The target is the insertion element IS150 protein InsJ-like helix-turn-helix domain-containing protein from Pseudoalteromonas phenolica.

Target sequence: MQDLTLFVLEKQKQINIQPISFYKDKYHDDDKLAMANAYLDGRYTMAEIAAEFGVHYSTVSRAVAKCKT

Starting minibinder: SLEEYLSIYYMGYDIFRNIAKKKGFSEKTEKRILKEAEKFAVDLGEYVTKDEKLYESFESISFDELLKEIKKVSKENPKVRKKLEKILKIIKNN

This is the structural model for those sequences.
């Protein structure tokens, strides 16, 4: 269990820089739906989505959760 | 609430979904990691949402803060800890 943070970050480090503005354009003015679909389509991590939309990581997770209820 | 539970669930699941998909694991190993990530996410979501104060520590956090909170939870809850350790072992050995 030592240093879970570093282990996880190193294992996640491998891909890819894709603009996610496509989802912002597709889902005009519905950032929660855009974030949820960006994640559920499987192309982006929640951290990448959070950075692009300027929100907390947990905000992305709540958007995904709301989409699934 | 279900929304609160799912919010915690997906935070736990996302960590390992990202690893499973970004590292060059075999299809068999990827599916194994994702299956265990679901089990971890269930236990995490159940534990965190049963304690309002603990749930509040998961609101408005960054990814780095999430990992720190999960480390804390794993020290407190053997069920979550065992699930976490199992996943980490699969990742390390493949």
């Amino acid at each position: 269990m030592q240093d879970l943070t570093l282990f996880v970050l190193e294992k996640q480090k491998q891909i890819n820089i894709q603009p996610i503005s496509f989802y912002k354009d597709k889902y005009h003015d519905d950032d929660k739906l855009a974030m949820a679909n960006a994640y559920l389509d499987g192309r982006y991590t929640m951290a990448e989505i959070a950075a692009e939309f300027g929100v907390h990581y947990s905000t992305v997770s709540r958007a995904v959760a709301k989409c699934k209820t | 609430s279900l929304e609160e539970y799912l919010s915690i669930y997906y935070m736990g699941y996302d960590i390992f979904r990202n690893i499973a998909k970004k590292k060059g694991f075999s299809e068999k190993t990827e599916k194994r990691i994702l299956k265990e990530a679901e089990k971890f996410a269930v236990d995490l979501g159940e534990y965190v949402t049963k304690d309002e104060k603990l749930y509040e520590s998961f609101e408005s956090i960054s990814f780095d803060e999430l990992l720190k909170e999960i480390k804390k939870v794993s020290k407190e809850n053997p069920k979550v800890r065992k699930k976490l350790e199992k996943i980490l072992k699969i990742i390390k050995n493949n």

Every structure and binding outcome here comes from prediction rather than measurement.

With glutamate in place of the binder's Leu2, alanine in place of Ser7 and aspartate in place of Asn18, binding is expected to stay level with the starting design. The pose shifts, but these first-helix positions keep their respective target partners: Thr69, Ser61 with Arg62, and Thr45. The starting design remains the running best.

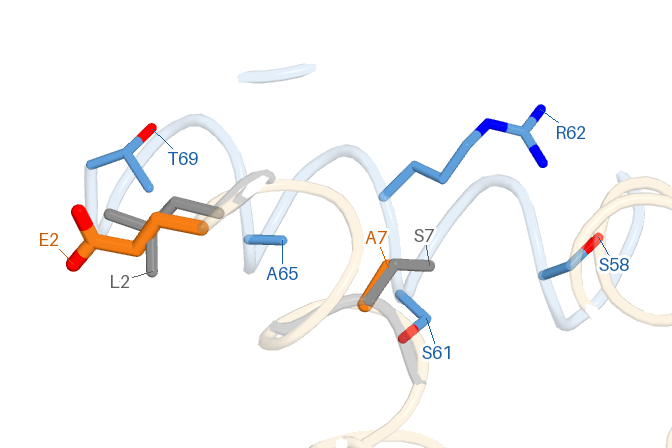
Alanine replaces Ser7 and glutamate replaces Leu2 near target Ser61, Arg62 and Thr69, with old side chains gray, new ones orange and target residues blue. Only one of the repeated predictions is pictured each time, with dashes for its possible hydrogen bonds; a bond that most other predictions lack is treated as absent in the text.

The next replacement is arginine in place of Glu85, and the predicted hold is neither tighter nor looser. This fifth-helix position has no steady partner as glutamate and reaches target Met1 as arginine. Touching the end of the chain apparently adds little, and the replacement is dropped.

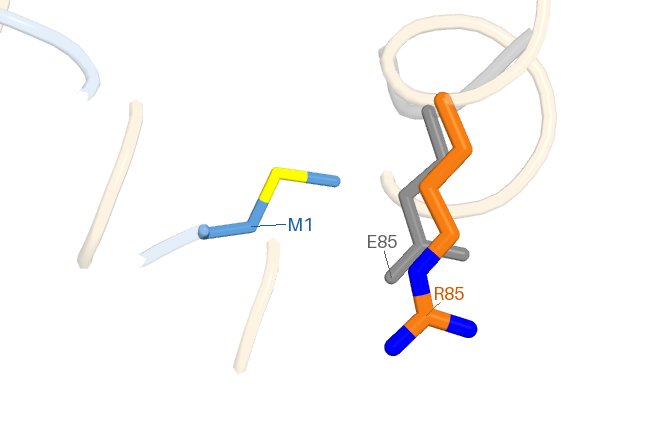
Arginine replaces Glu85 beside target Met1.

Leucine in place of Ile61 leaves an equally good binder in the model and is not kept. Although the pose moves, this loop position retains its hydrogen bonds to target Tyr57 and Ser58. They run through the backbone, which may be why a similar hydrophobic side chain serves as well.

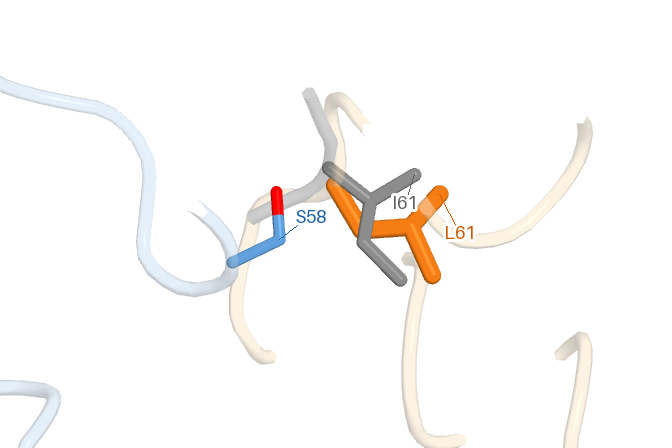
Leucine replaces Ile61 near target Ser58, with the old binder laid onto the new pose.

For aspartate in place of Asn18 together with methionine in place of Glu59, the prediction is that binding improves. Asp18 adds a hydrogen bond to target Thr45, whose hydroxyl suits a carboxylate. Where Glu59 only grazes the target, Met59 makes a backbone hydrogen bond to target Ser58 and lies against Arg62 as the pose shifts. Asp18 brings no gain in the first variant, which points toward methionine, but neither replacement is isolated. Both enter the running best.

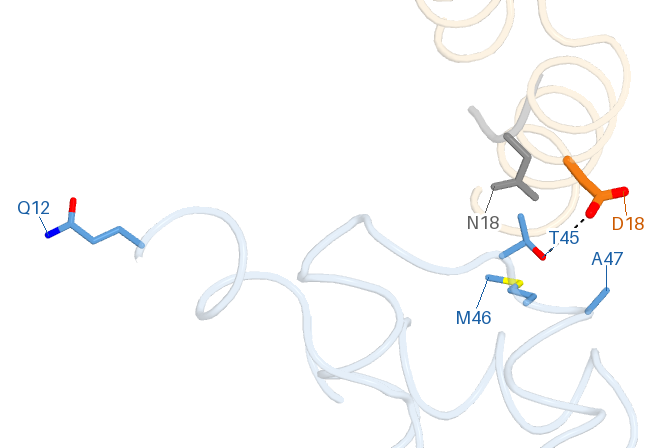
Aspartate replaces Asn18 near target Gln12, Thr45, Met46 and Ala47.

In predicted binding, the variant with isoleucine in place of Met11 is improved. Methionine touches target Tyr57, Ser58 and Ser61, while isoleucine keeps only Tyr57 and Ser61. The shorter, branched side chain may fit against the aromatic ring with less flexibility to lose, and binder Ser60 also gains a backbone hydrogen bond to target His56. Ile11 is carried forward.

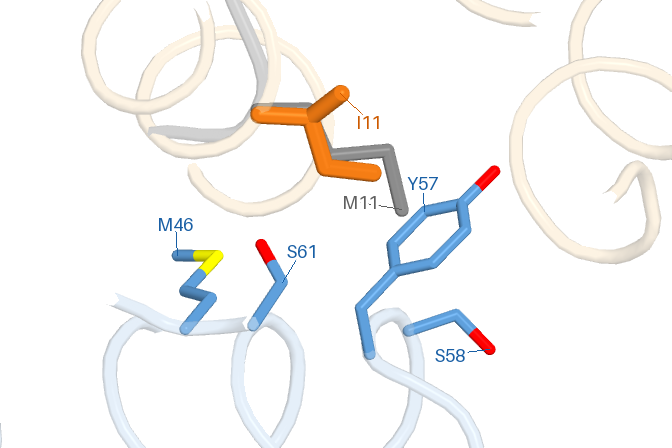
Isoleucine replaces Met11 among target Met46, Tyr57, Ser58 and Ser61.

With glutamate in place of Leu2, methionine in place of Ile11 and glutamate in place of Met59, binding is expected to fall far below the running best. Position 2 still touches target Thr69 and Met11 regains Ser58, but Glu59 gives up the backbone bond to target Ser58 and the packing against Arg62. Undoing two accepted replacements is the likely cause, and the variant is discarded.

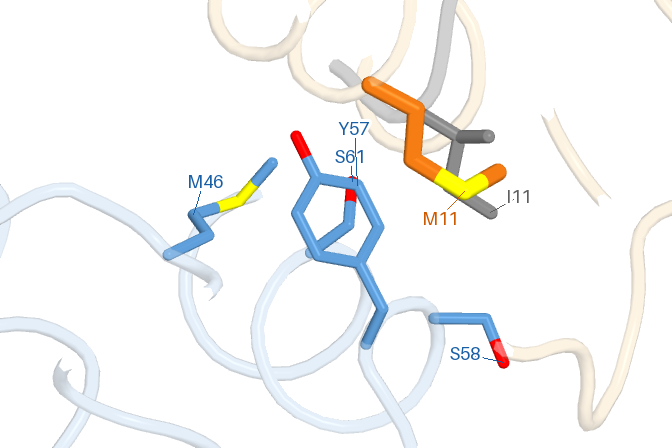
Methionine replaces Ile11 among target Met46, Tyr57, Ser58 and Ser61.

The replacement is now asparagine in place of Ser7, and the modelled hold is much looser. Asparagine keeps the backbone bond to target Ser61 and adds contact with Arg62, while binder Glu3 loses target Lys66. The larger amide may crowd a spot where the helices come close. Ser7 stays.

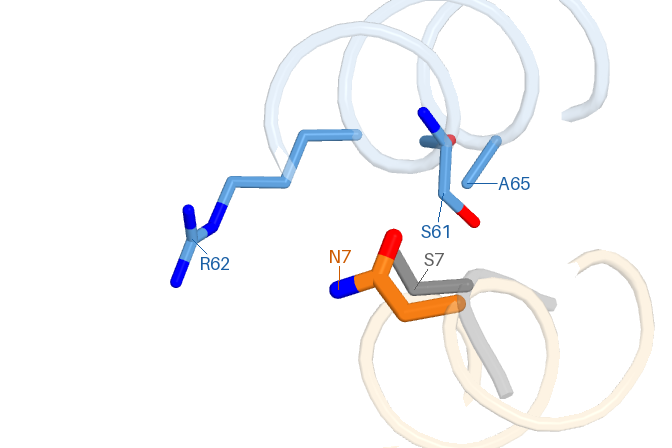
Asparagine replaces Ser7 near target Ser61, Arg62 and Ala65.

Proline in place of Glu4, alanine in place of Ser7 and methionine in place of Arg81 make a stronger predicted binder, and all three join the running best. Ala7, small and helix-favoring, keeps the backbone bond to target Ser61 and rests against Arg62. Positions 4 and 81 have no steady target contact before or after, so any effect of theirs is probably on the binder's fold. No single replacement can take the credit.

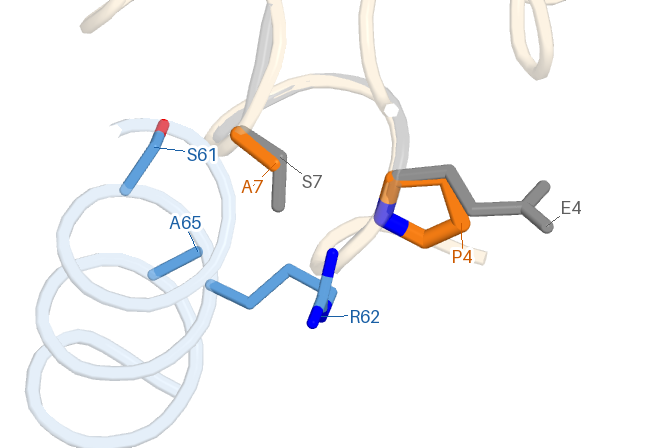
Alanine replaces Ser7 and proline replaces Glu4, shown with target Ser61, Arg62 and Ala65.

For tyrosine in place of Asp18, the prediction is that binding holds. Tyrosine still lies against target Thr45 but lacks the hydrogen bond, suggesting that the bond is dispensable or that the ring's packing compensates. Asp18 is retained.

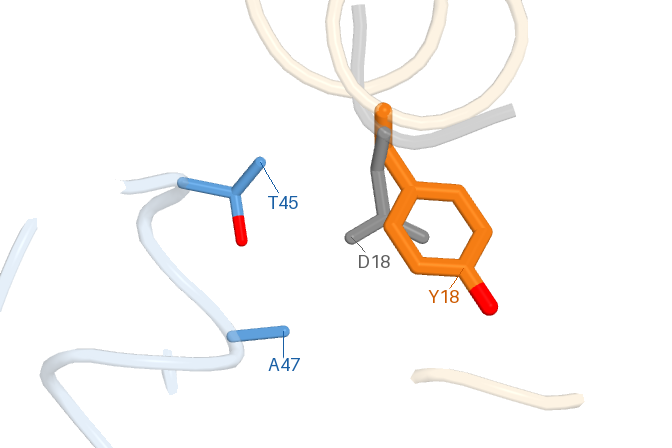
Tyrosine replaces Asp18 beside target Thr45 and Ala47.

In computed binding, the variant with glutamate in place of Leu2 and asparagine in place of Glu85 is unchanged. Position 2 only brushes target Thr69 either way, and position 85 has no lasting partner. Both seem peripheral, and neither replacement is kept.

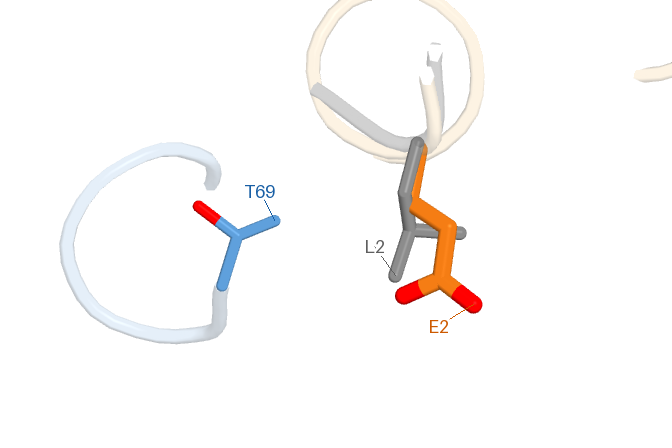
Glutamate replaces Leu2 near target Thr69.

With lysine in place of Glu38, valine in place of Thr49 and valine in place of Ile87, binding is expected to match the running best, which stands. These second- and fifth-helix positions make no steady contact with the target in either form, which probably explains why even a charge reversal is tolerated.

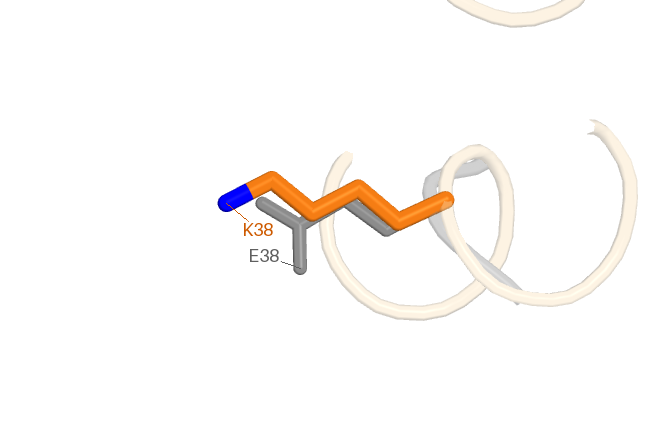
Lysine replaces Glu38, with no target residue close enough to draw.

The next variant has isoleucine in place of Leu6, glutamine in place of Met59 and threonine in place of Ser60, and its predicted hold is no tighter or looser. Ile6 keeps target Ala65 and adds Lys68, while Thr60, like serine, only skims target His56. Gln59 preserves the backbone bonds to target His56 and Ser58 and hydrogen-bonds to Arg62 instead of packing against it. A long, uncharged side chain may be enough there. None is adopted.

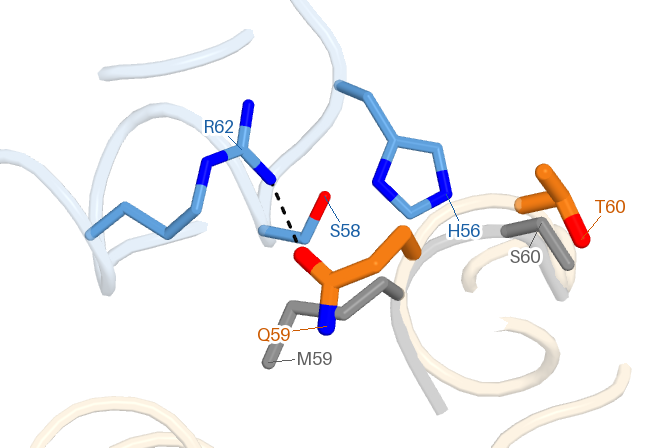
Glutamine replaces Met59 and threonine replaces Ser60 near target His56, Ser58 and Arg62.

Serine in place of both Ala7 and Asp18 leaves an equally good binder by prediction. Ser7 keeps its backbone bond to target Ser61 but loses Arg62, and Ser18 hardly reaches target Thr45. This cautions against crediting the earlier gains to Ala7 or Asp18 alone, though both remain in the running best.

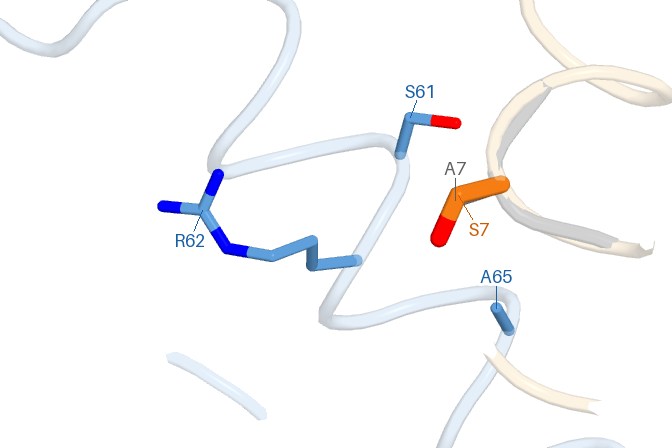
Serine replaces Ala7 near target Ser61, Arg62 and Ala65.

For threonine in place of Glu3, the prediction is that binding worsens sharply, and Glu3 stays. Glutamate lies against target Ala65 and Lys66, whereas the variant cannot be placed reliably, so no new contacts explain the loss. Threonine may lack the reach, the helix preference or the negative charge that suits a neighboring lysine.

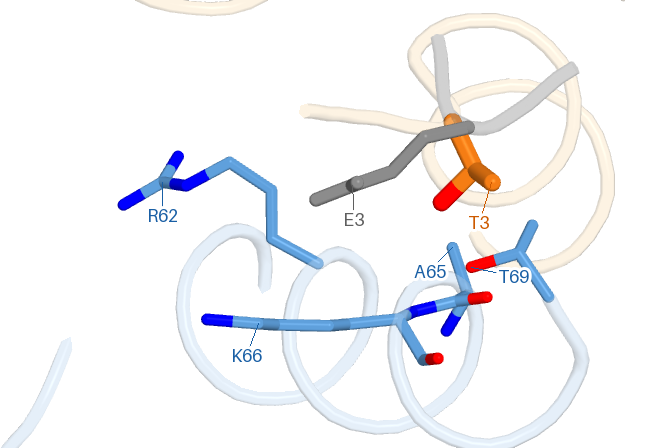
Threonine replaces Glu3 near target Ala65 and Lys66, with the variant laid onto the earlier pose.

In modelled binding, the variant with asparagine in place of Asp14, methionine in place of Arg17 and histidine in place of Lys21 is severely impaired and is set aside. In the running best, Asp14 hydrogen-bonds to target Tyr39 and the Met46 backbone, and Arg17 to the backbone of target Gly42 and Tyr44. Binder Lys21 bonds to the backbone of target Arg43 and forms a salt bridge with Glu48. The variant has no dependable pose, plausibly because this charged network is dismantled, though the three effects cannot be separated.

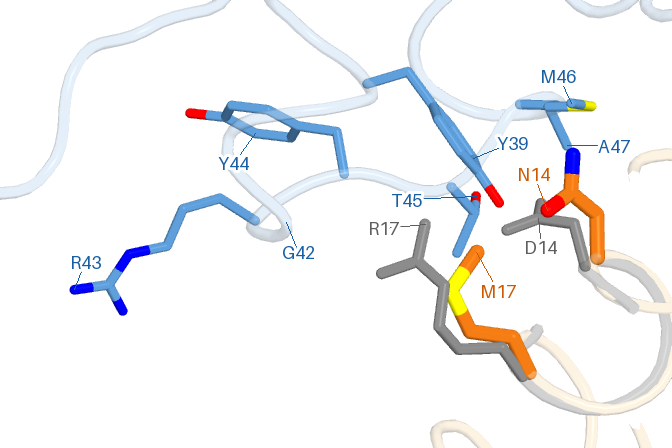
Asparagine replaces Asp14 and methionine replaces Arg17, laid onto the earlier pose beside target Tyr39 and Gly42 through Ala47.

With tyrosine in place of Asp14 alone, binding is expected to drop steeply, and the binder's placement is again uncertain. Aspartate fits against target Tyr39, Thr45 and Met46, where a bulky ring probably can neither fit nor reproduce the carboxylate's hydrogen bonds. Asp14 is retained.

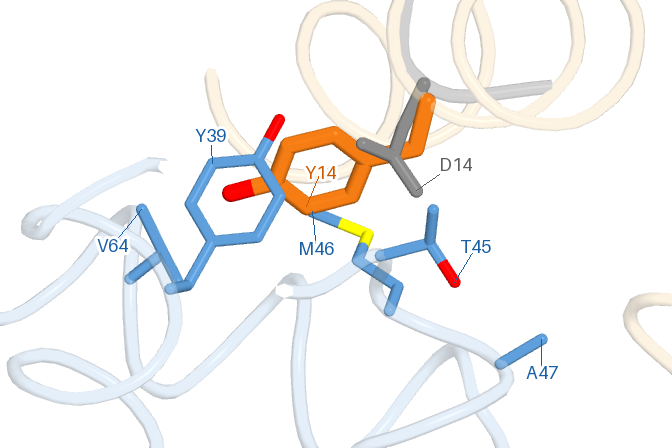
Tyrosine replaces Asp14, laid onto the earlier pose near target Tyr39, Thr45 and Met46.

The replacements are phenylalanine in place of Asp18 and aspartate in place of Lys21, and the predicted hold is far looser. Neither new residue keeps a steady contact, so their links to target Thr45, Arg43 and Glu48 disappear. Since position 18 tolerates tyrosine and serine, suspicion falls on Asp21, whose charge could repel target Glu48. Neither is kept.

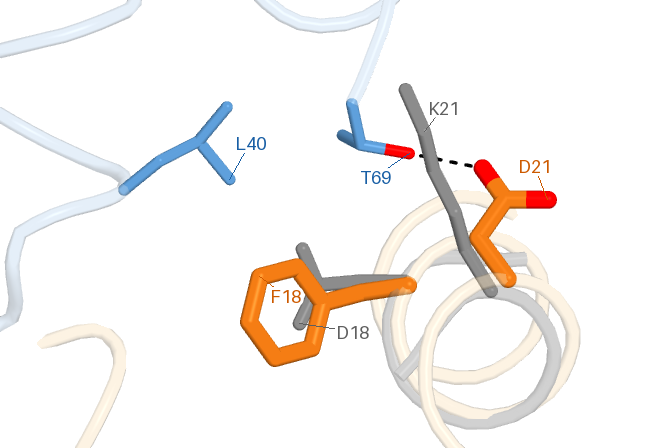
Aspartate replaces Lys21 and phenylalanine replaces Asp18, shown with target Leu40 and Thr69 and the old binder laid onto the new pose.

Alanine in place of Ile61 leaves a weaker predicted binder and is rejected. The backbone bonds to target His56 and Tyr57 survive, but the pose shifts, and binder Arg17 and Asp18 lose their respective hydrogen bonds to target Gly42 and Thr45 as other contacts form. Given that leucine is tolerated earlier, hydrophobic bulk here may brace the loop and orient the binder.

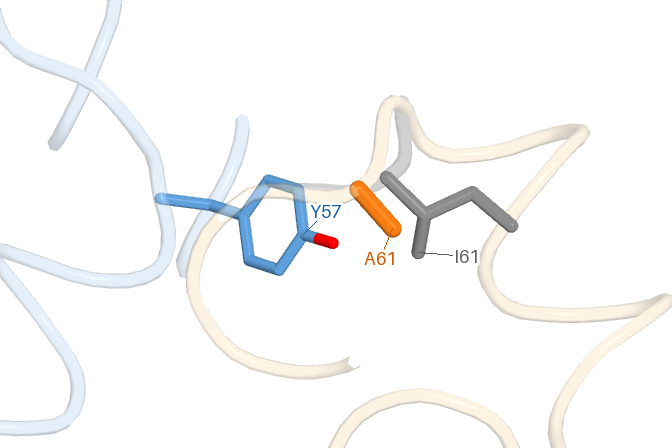
Alanine replaces Ile61 near target Tyr57, with the old binder laid onto the new pose.

The overall best design carries Pro4, Ala7, Ile11, Asp18, Met59 and Met81. Its interface is confidently modelled, and it is predicted to bind far better than the starting design.

Final sequence: SLEPYLAIYYIGYDIFRDIAKKKGFSEKTEKRILKEAEKFAVDLGEYVTKDEKLYESFMSISFDELLKEIKKVSKENPKVMKKLEKILKIIKNN

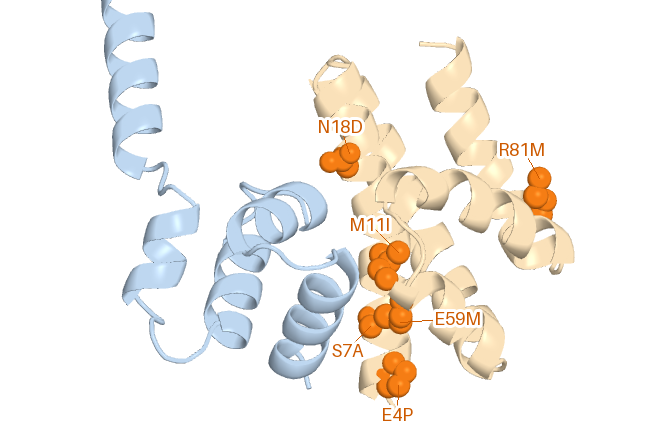
The final complex shows the target in pale blue and the binder in pale orange, with side chains that differ from the start as orange spheres.

The predictions favor a binder whose first helix carries most of the interface. Its polar end wants Asp14 against target Tyr39 and Met46, supported by binder Arg17 and Lys21, which reach the backbone of the target's Gly42 to Tyr44 loop and, for the lysine, Glu48. Earlier on that helix, they favor isoleucine at 11 against target Tyr57, alanine or serine at 7 beside target Ser61, and glutamate at 3 by target Lys66. Binder Tyr10 and Phe63 add aromatic packing, though neither is varied.

Along the target's His56 to Ser58, the predictions favor backbone hydrogen bonds, with a long, uncharged side chain at binder position 59 and a bulky aliphatic one at 61. Binder positions 2, 18 and 85 appear permissive. The choices to avoid are threonine at 3, asparagine at 7, tyrosine at 14 and alanine at 61 and, on the less direct evidence of combined replacements, an acid at 21 or 59 or stripping the charges from 14, 17 and 21 together.